The target is a copper chaperone from Flavobacteriaceae, or possibly one domain of it. The binding site spans a helix, the neighboring strands and their loops, and the protein's tail.

Target sequence: MRTTFEFQPKKSGINERALLDKLHNLPNIWNTTLDMDNASISFEYLTTSDLEVVRRELHELGCSVINDTGRFDIPENHP

Starting antibody Fv: VH: QVQLQQPGAEVVKPGASVRLSCKASGYNVLYYDMNWVKQRPGQGLEWIGNIAFYSGKTNHNEKFKSKATLTADTSSSTAYMQLSSLTSDDSAVYYCARIAFTESPFLYWGQGTTLTVSS VL: DVQMTQSPASLSVSVGETVTITCRASENIRNELAWYQQKQGKSPQLLVYAASNLAAGVPSRFSGSGSGTQYSLKINSLQSEDFGSYYCQHYLKRPKTFGSGTKLEIK

Predicted structure:
Amino acid sequence: MRTTFEFQPKKSGINERALLDKLHNLPNIWNTTLDMDNASISFEYLTTSDLEVVRRELHELGCSVINDTGRFDIPENHP
Amino acid sequence: QVQLQQPGAEVVKPGASVRLSCKASGYNVLYYDMNWVKQRPGQGLEWIGNIAFYSGKTNHNEKFKSKATLTADTSSSTAYMQLSSLTSDDSAVYYCARIAFTESPFLYWGQGTTLTVSS
Amino acid sequence: DVQMTQSPASLSVSVGETVTITCRASENIRNELAWYQQKQGKSPQLLVYAASNLAAGVPSRFSGSGSGTQYSLKINSLQSEDFGSYYCQHYLKRPKTFGSGTKLEIK
């Protein structure tokens, strides 16, 4: 299963390294893709509980999820 | 434009090892894993595994876990696959491939490296 | 692992005909199904994703359909540039697996 989260960064901006560290250390998600210009991540997940973990971890980084846009955004939107 | 560059051919002897390369350009390699796919004539396509440039973490098809070692060098934007203990069954075309942002099928493919394992 | 059963293995048809290629998954793959075209000596190219969505630049004579375990690729009004091999692939979970392929030959 795969989904895409759009998030709103906190006013001080987002630390790209902190986001990458978090996303690459989460269990049960993989094939994570990132678009910093559009404040979006996409990833494969195992269960719906894993989605809530990702939402929580983004919120803790100051990156609250504002949309779950799904997965029908190919190809050329994100070179 | 996204491009994945692979050498066209490699010829190696049985029992040896080979390291295949895939150089990525046109995007930020920290944002996408690199995937590897094997194609033998008559046996179709098989996903081997992937590697994240940022973390070096890998996932393998269990079939290839002992055969293929995946590494990546972010500074050169190059992913590598080492194949060990080569036999004739390893003779194939090997592709690197990248997914789209929102979907897991492979949108971008290298041109493939034809590996020939020959005495 | 999810097994993909693709048929037919080969098909010989004339330009202008309509063809249908099928894939059956060993379990429900929830429309996480792609179709690829591979011309001789070239790498695969994505045609369809999510069972029914055309990739950018793919002609509208191609269409994908299906749900659950049964999926199809249809090519209306076949053109000479459409011959080659076609593969389905599921991407529901690891390992991602491909169908055995369909070789489309122009008669």

Nothing here was measured: every structure and outcome is a computed prediction. Numbering runs sequentially along each chain. Antibody residues are marked heavy-chain or light-chain, and all others belong to the target. The starting design is the first lead.

## Variant 1

Heavy-chain Phe101Asp comes with light-chain Leu92Asn/Arg94Lys. The phenylalanine lies across Thr33 to Asp35 and Ser40 to Ser42, the leucine meets Met1, and the arginine rests on Trp30. Swapping these in is predicted to weaken binding greatly, and no reliable pose emerges. Replacing a broad ring with a negative charge beside Asp35 is one plausible cause.

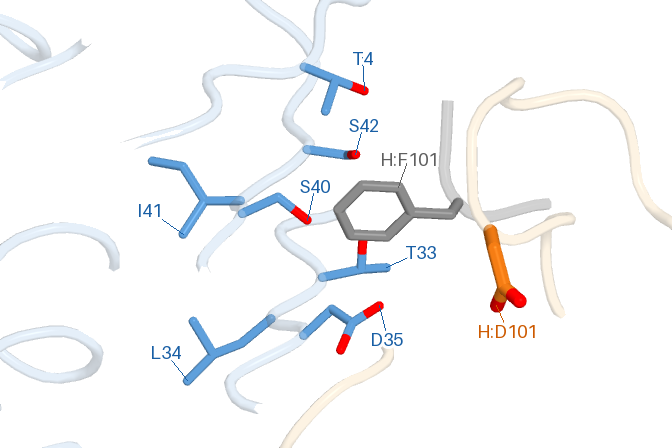
Heavy-chain Phe101Asp near Thr33, Asp35 and Ser42, with the old side chain gray, the new one orange and target residues blue. The close-ups each come from a single predicted structure, whose polar contacts are dashed; only those that persist from model to model count as bonds in the text.

## Variant 2

In heavy-chain Ala52Trp/Thr102Val, the alanine only grazes His24, while the threonine touches Thr4 and hydrogen-bonds to Arg2 and the Asp73 backbone. Against the current lead, this is predicted to be a far poorer binder, with no dependable placement. Tryptophan may crowd the helix, and valine lacks threonine's hydroxyl.

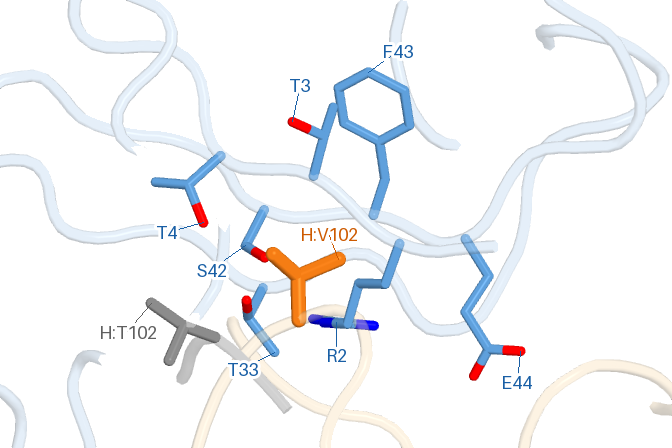
Heavy-chain Thr102Val, overlaid on the lead's pose, near Arg2 and Thr4.

## Variant 3

Light-chain Arg30Asn/Lys93Pro replaces an arginine resting on Met1 and a lysine with no lasting contact. The modelled complex seems more tightly bound, and this becomes the current lead.

The asparagine makes no stable contact, the proline brushes Glu44, and light-chain Leu92 loses its backbone bond to Met1. Heavy-chain Tyr54 and Ser104 gain hydrogen bonds to the Arg17 backbone and Arg2, respectively. Proline may stiffen its loop helpfully, but the contacts don't single out either mutation.

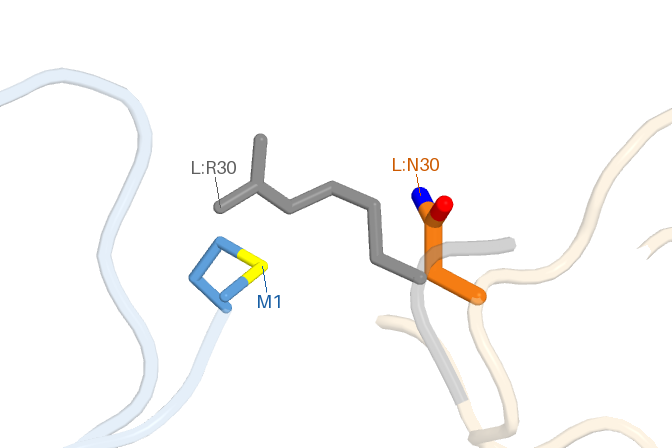
Light-chain Arg30Asn beside Met1.

## Variant 4

Heavy-chain Phe101Ser joins light-chain Glu32Gln/Arg94Pro, changing the ring on the strands, a salt bridge to Arg71 and the contact with Trp30. Predicted binding is much weaker, and the model cannot place the antibody reliably. Serine is probably too small to cover the strands, though all three losses could matter.

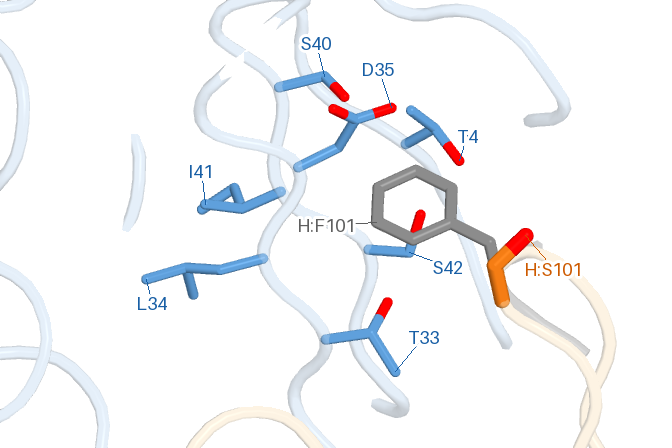
Heavy-chain Phe101Ser near Thr33, Leu34 and Ile41.

## Variant 5

In heavy-chain Asp33Ser/Ser55Thr, the aspartate lightly touches His24 and Asn31, and the serine sits against His24. This is predicted to be a far poorer binder than the current lead, with an uncertain pose. Such modest contacts don't explain so large a drop.

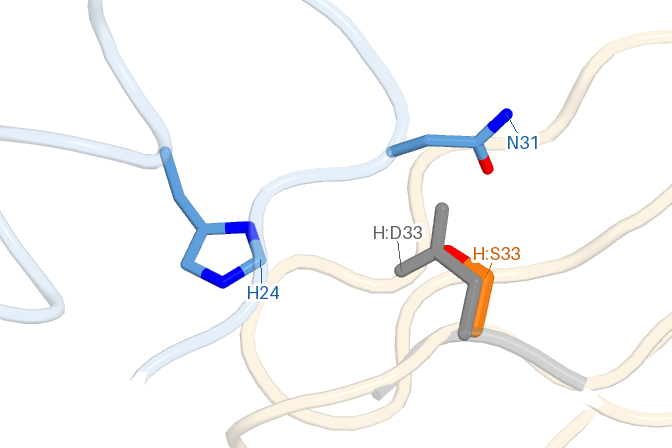
Heavy-chain Asp33Ser, overlaid on the lead's pose, near His24 and Asn31.

## Variant 6

Heavy-chain Tyr27Glu/Tyr31Ser/Tyr54Gly replaces three tyrosines. The first touches Pro79, the second Glu16 and Leu34, and the third Leu20, Asp21 and His24. The modelled complex seems far more loosely bound and has no trustworthy pose. The latter two tyrosines both cover the helix and hydrogen-bond to its acidic residues, a pairing that small replacements probably cannot match.

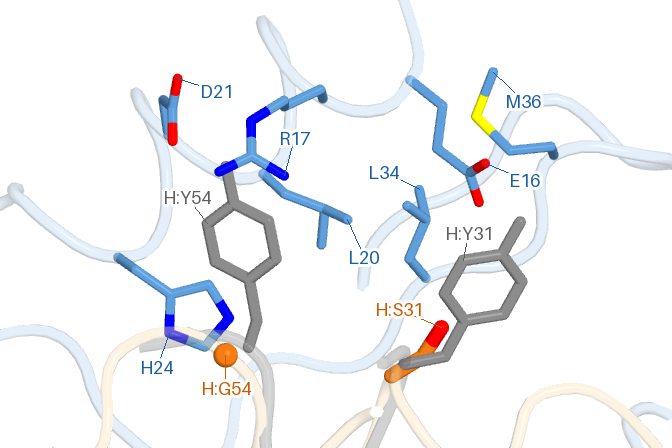
Heavy-chain Tyr31Ser/Tyr54Gly, overlaid on the lead's pose, near Glu16, Leu20, Asp21 and His24.

## Variant 7

Heavy-chain Asp33Pro/Tyr108Ser changes the aspartate near His24 and Asn31, plus a tyrosine with no regular target contact. Swapping these in is expected to weaken binding sharply, leaving the pose unresolved. The aspartate may support the antibody's loop shape, but neither of its replacements is tested alone.

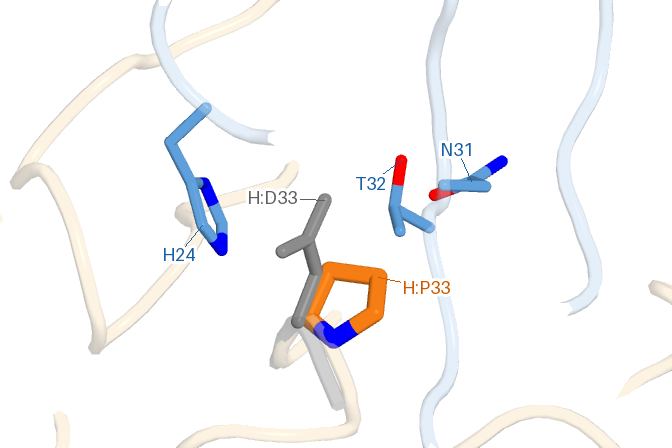
Heavy-chain Asp33Pro, overlaid on the lead's pose, near His24, Asn31 and Thr32.

## Variant 8

Heavy-chain Tyr54Val/Thr102Ser/Leu107Phe alters the tyrosine bonded to Asp21, the threonine on Thr4 and a leucine on Pro75. Against the current lead, the prediction is a poorer binder.

Valine still reaches Leu20 and His24 but loses Asp21. Serine keeps the backbone bond to Arg2 but leaves Thr4, and phenylalanine retains Pro75. The missing tyrosine hydroxyl and threonine methyl may both contribute.

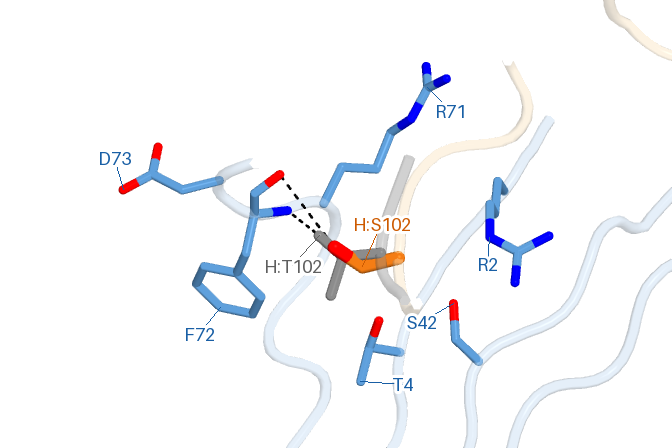
Heavy-chain Thr102Ser near Arg2, Thr4 and Asp73.

## Variant 9

Heavy-chain Tyr54Phe removes the hydroxyl near Asp21, and light-chain Arg94Thr shortens the side chain on Trp30. The modelled complex seems much more loosely bound.

The antibody takes a different pose, with the phenylalanine on Leu46 and the threonine grazing Glu52 and Arg56. One or both original contacts may help fix its orientation.

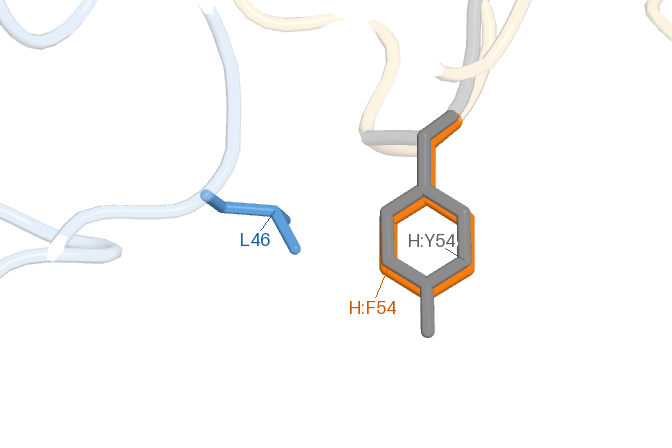
Heavy-chain Tyr54Phe and Leu46, with the two designs superimposed.

## Variant 10

Heavy-chain Lys57Arg/Ala100Ser comes with light-chain Lys96Arg. The heavy-chain lysine bonds to the His24 backbone, the alanine touches Pro75, and the light-chain lysine pairs with Glu44. Swapping these in is predicted to strengthen binding, making this the current lead.

Heavy-chain Arg57 now reaches the backbones of His24, Leu26 and Ile29. The serine skims Arg2 and Thr33, and light-chain Arg96 keeps the salt bridge. Arginine's branched tip suits a cluster of backbone carbonyls, which may outweigh losses elsewhere, including heavy-chain Glu103's salt bridge to Arg71.

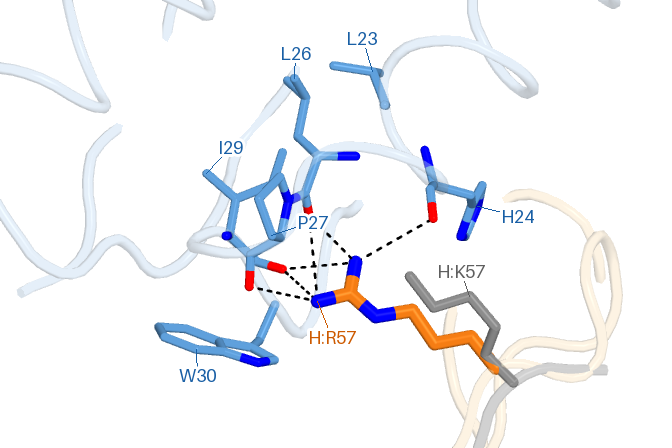
Heavy-chain Lys57Arg near His24, Leu26 and Ile29.

## Variant 11

Heavy-chain Tyr32Gln/Tyr54Asp/Arg57Met replaces the tyrosine on Thr33, the tyrosine on the helix and the backbone-binding arginine. This is predicted to be a far poorer binder, with no convincing pose. Aspartate could repel Asp21, and methionine cannot donate arginine's hydrogen bonds.

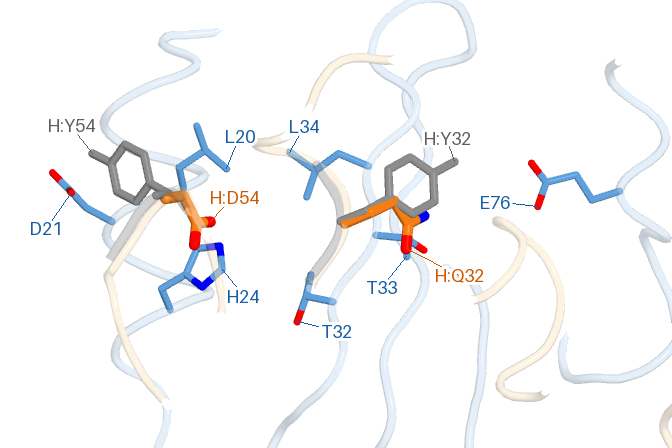
Heavy-chain Tyr32Gln/Tyr54Asp, overlaid on the lead's pose, near Asp21, His24 and Thr33.

## Variant 12

Heavy-chain Arg57Met now accompanies light-chain Glu32Asp/Ala56Tyr. The arginine bonds to the backbone at the helix's end, the glutamate pairs with Arg71, and the alanine has no persistent contact. The modelled complex seems far more loosely bound.

Aspartate preserves the salt bridge, while neither methionine nor tyrosine engages the target steadily. New polar contacts form with Arg2 and Arg71, so the arginine's lost bonds are the likeliest cause.

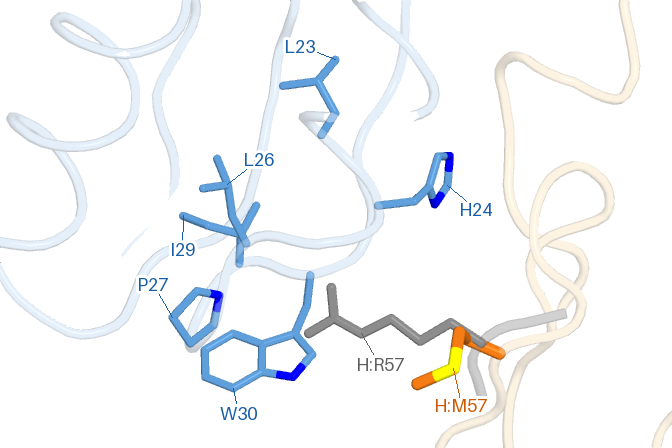
Heavy-chain Arg57Met near His24, Leu26 and Ile29.

## Variant 13

In heavy-chain Glu103Arg/Tyr108Pro, the glutamate brushes Arg2, Arg71 and Phe72, and the tyrosine grazes His78. Swapping these in is predicted to weaken binding.

The arginine bonds to the Gly70 and Arg71 backbones and the proline makes no lasting contact, while heavy-chain Thr102 loses its bond to Arg2. Added positive charge near two target arginines may cost more than the new bonds return.

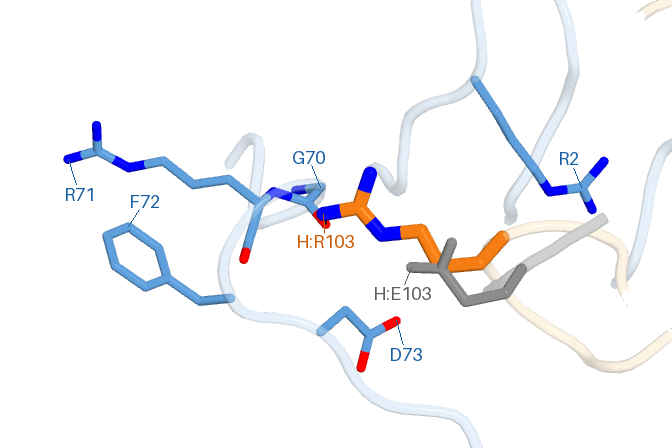
Heavy-chain Glu103Arg near Arg2, Gly70 and Arg71.

## Variant 14

Heavy-chain Tyr54Leu/Thr102Tyr/Ser104Arg changes residues that hydrogen-bond to Asp21, Arg2 and Glu44, respectively. Against the current lead, the prediction is a much poorer binder that cannot be placed with confidence. Leucine has no hydroxyl for Asp21, and the two larger side chains may crowd the strands.

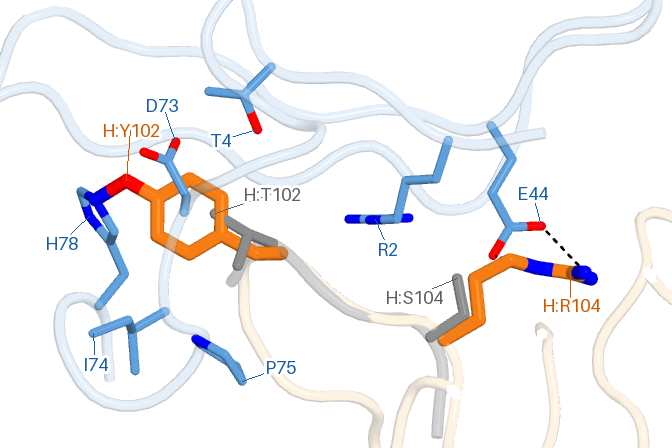
Heavy-chain Thr102Tyr/Ser104Arg near Arg2, Thr4 and Glu44.

## Variant 15

Heavy-chain Asn35Tyr/Asn59Tyr/Phe101Leu replaces an asparagine grazing Asn31, another bonded to Trp30, and the ring on the strands. The modelled complex seems far more loosely bound.

The tyrosines engage Asn31 and Trp30, but heavy-chain Asn50 loses its bond to Asn31. Leucine keeps Thr33 and Asp35 while losing Thr4, Leu34 and Ser40 to Ser42, suggesting that this spot needs a broad ring as well as hydrophobicity.

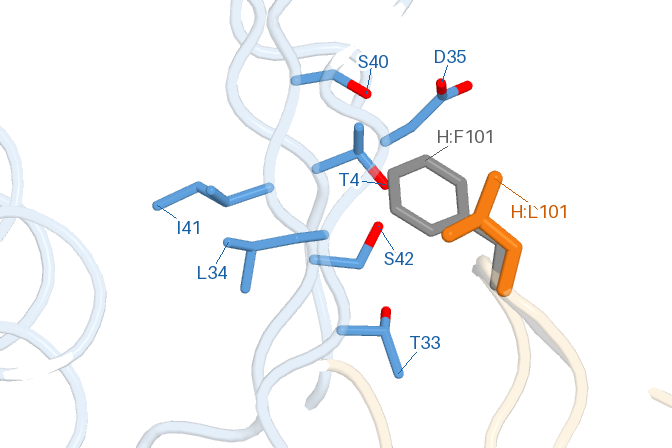
Heavy-chain Phe101Leu near Thr33, Asp35 and Ser42.

## Variant 16

Heavy-chain Leu107Ala joins light-chain Leu92Met/Pro95Thr. Only the light-chain leucine has steady contacts, with Met1 and Glu44. Swapping these in is predicted to strengthen binding, and this becomes the current lead.

Methionine merely brushes Glu44, and the other two stay clear of the target. However, light-chain Pro93 settles against Trp30 and Glu44, and light-chain Glu32 bonds to the Met1 backbone. The benefit is probably indirect, through loop positioning.

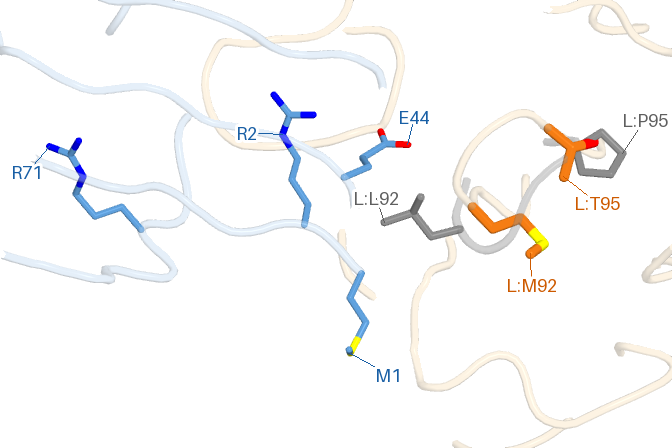
Light-chain Leu92Met/Pro95Thr near Met1 and Glu44.

## What this target wants

Variant 16 is the best design overall, with a confidently modelled interface and far better predicted binding than the start. It carries heavy-chain Lys57Arg/Ala100Ser/Leu107Ala and light-chain Arg30Asn/Leu92Met/Lys93Pro/Pro95Thr/Lys96Arg.

Final sequence: VH: QVQLQQPGAEVVKPGASVRLSCKASGYNVLYYDMNWVKQRPGQGLEWIGNIAFYSGRTNHNEKFKSKATLTADTSSSTAYMQLSSLTSDDSAVYYCARISFTESPFAYWGQGTTLTVSS VL: DVQMTQSPASLSVSVGETVTITCRASENINNELAWYQQKQGKSPQLLVYAASNLAAGVPSRFSGSGSGTQYSLKINSLQSEDFGSYYCQHYMPRTRTFGSGTKLEIK

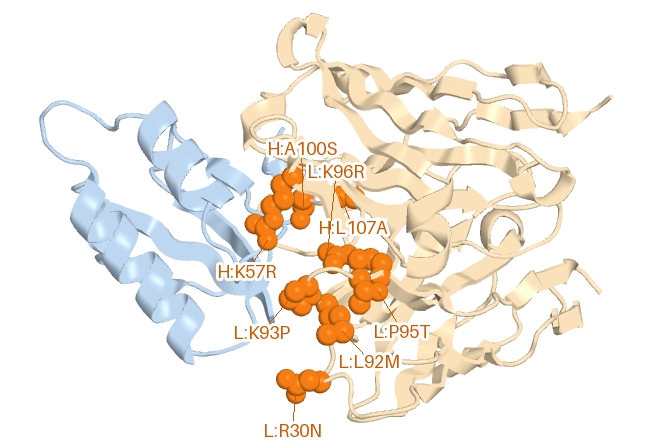
The final complex, with the target pale blue, the binder pale orange and mutated side chains as orange spheres.

Every variant combines mutations, so preferences at single positions remain inferences. On the strands, the predictions favor a broad aromatic ring at heavy-chain 101, a compact threonine at heavy-chain 102, and a small serine at heavy-chain 104 facing Glu44. On the helix, they favor tyrosines at heavy-chain 31 and 54, bonded to Glu16 and Asp21, and an arginine at heavy-chain 57 to reach the backbone just beyond. Around Trp30 and Glu44, they favor light-chain Pro93 and Arg94 for packing and a positive charge at light-chain 96.

The modelled results argue against shrinking those aromatic residues, removing the hydrogen-bond donors at heavy-chain 54 and 57, or placing like charges near Asp21, Asp35 or Arg71. They also counsel against replacing heavy-chain Asp33, however light its contacts look.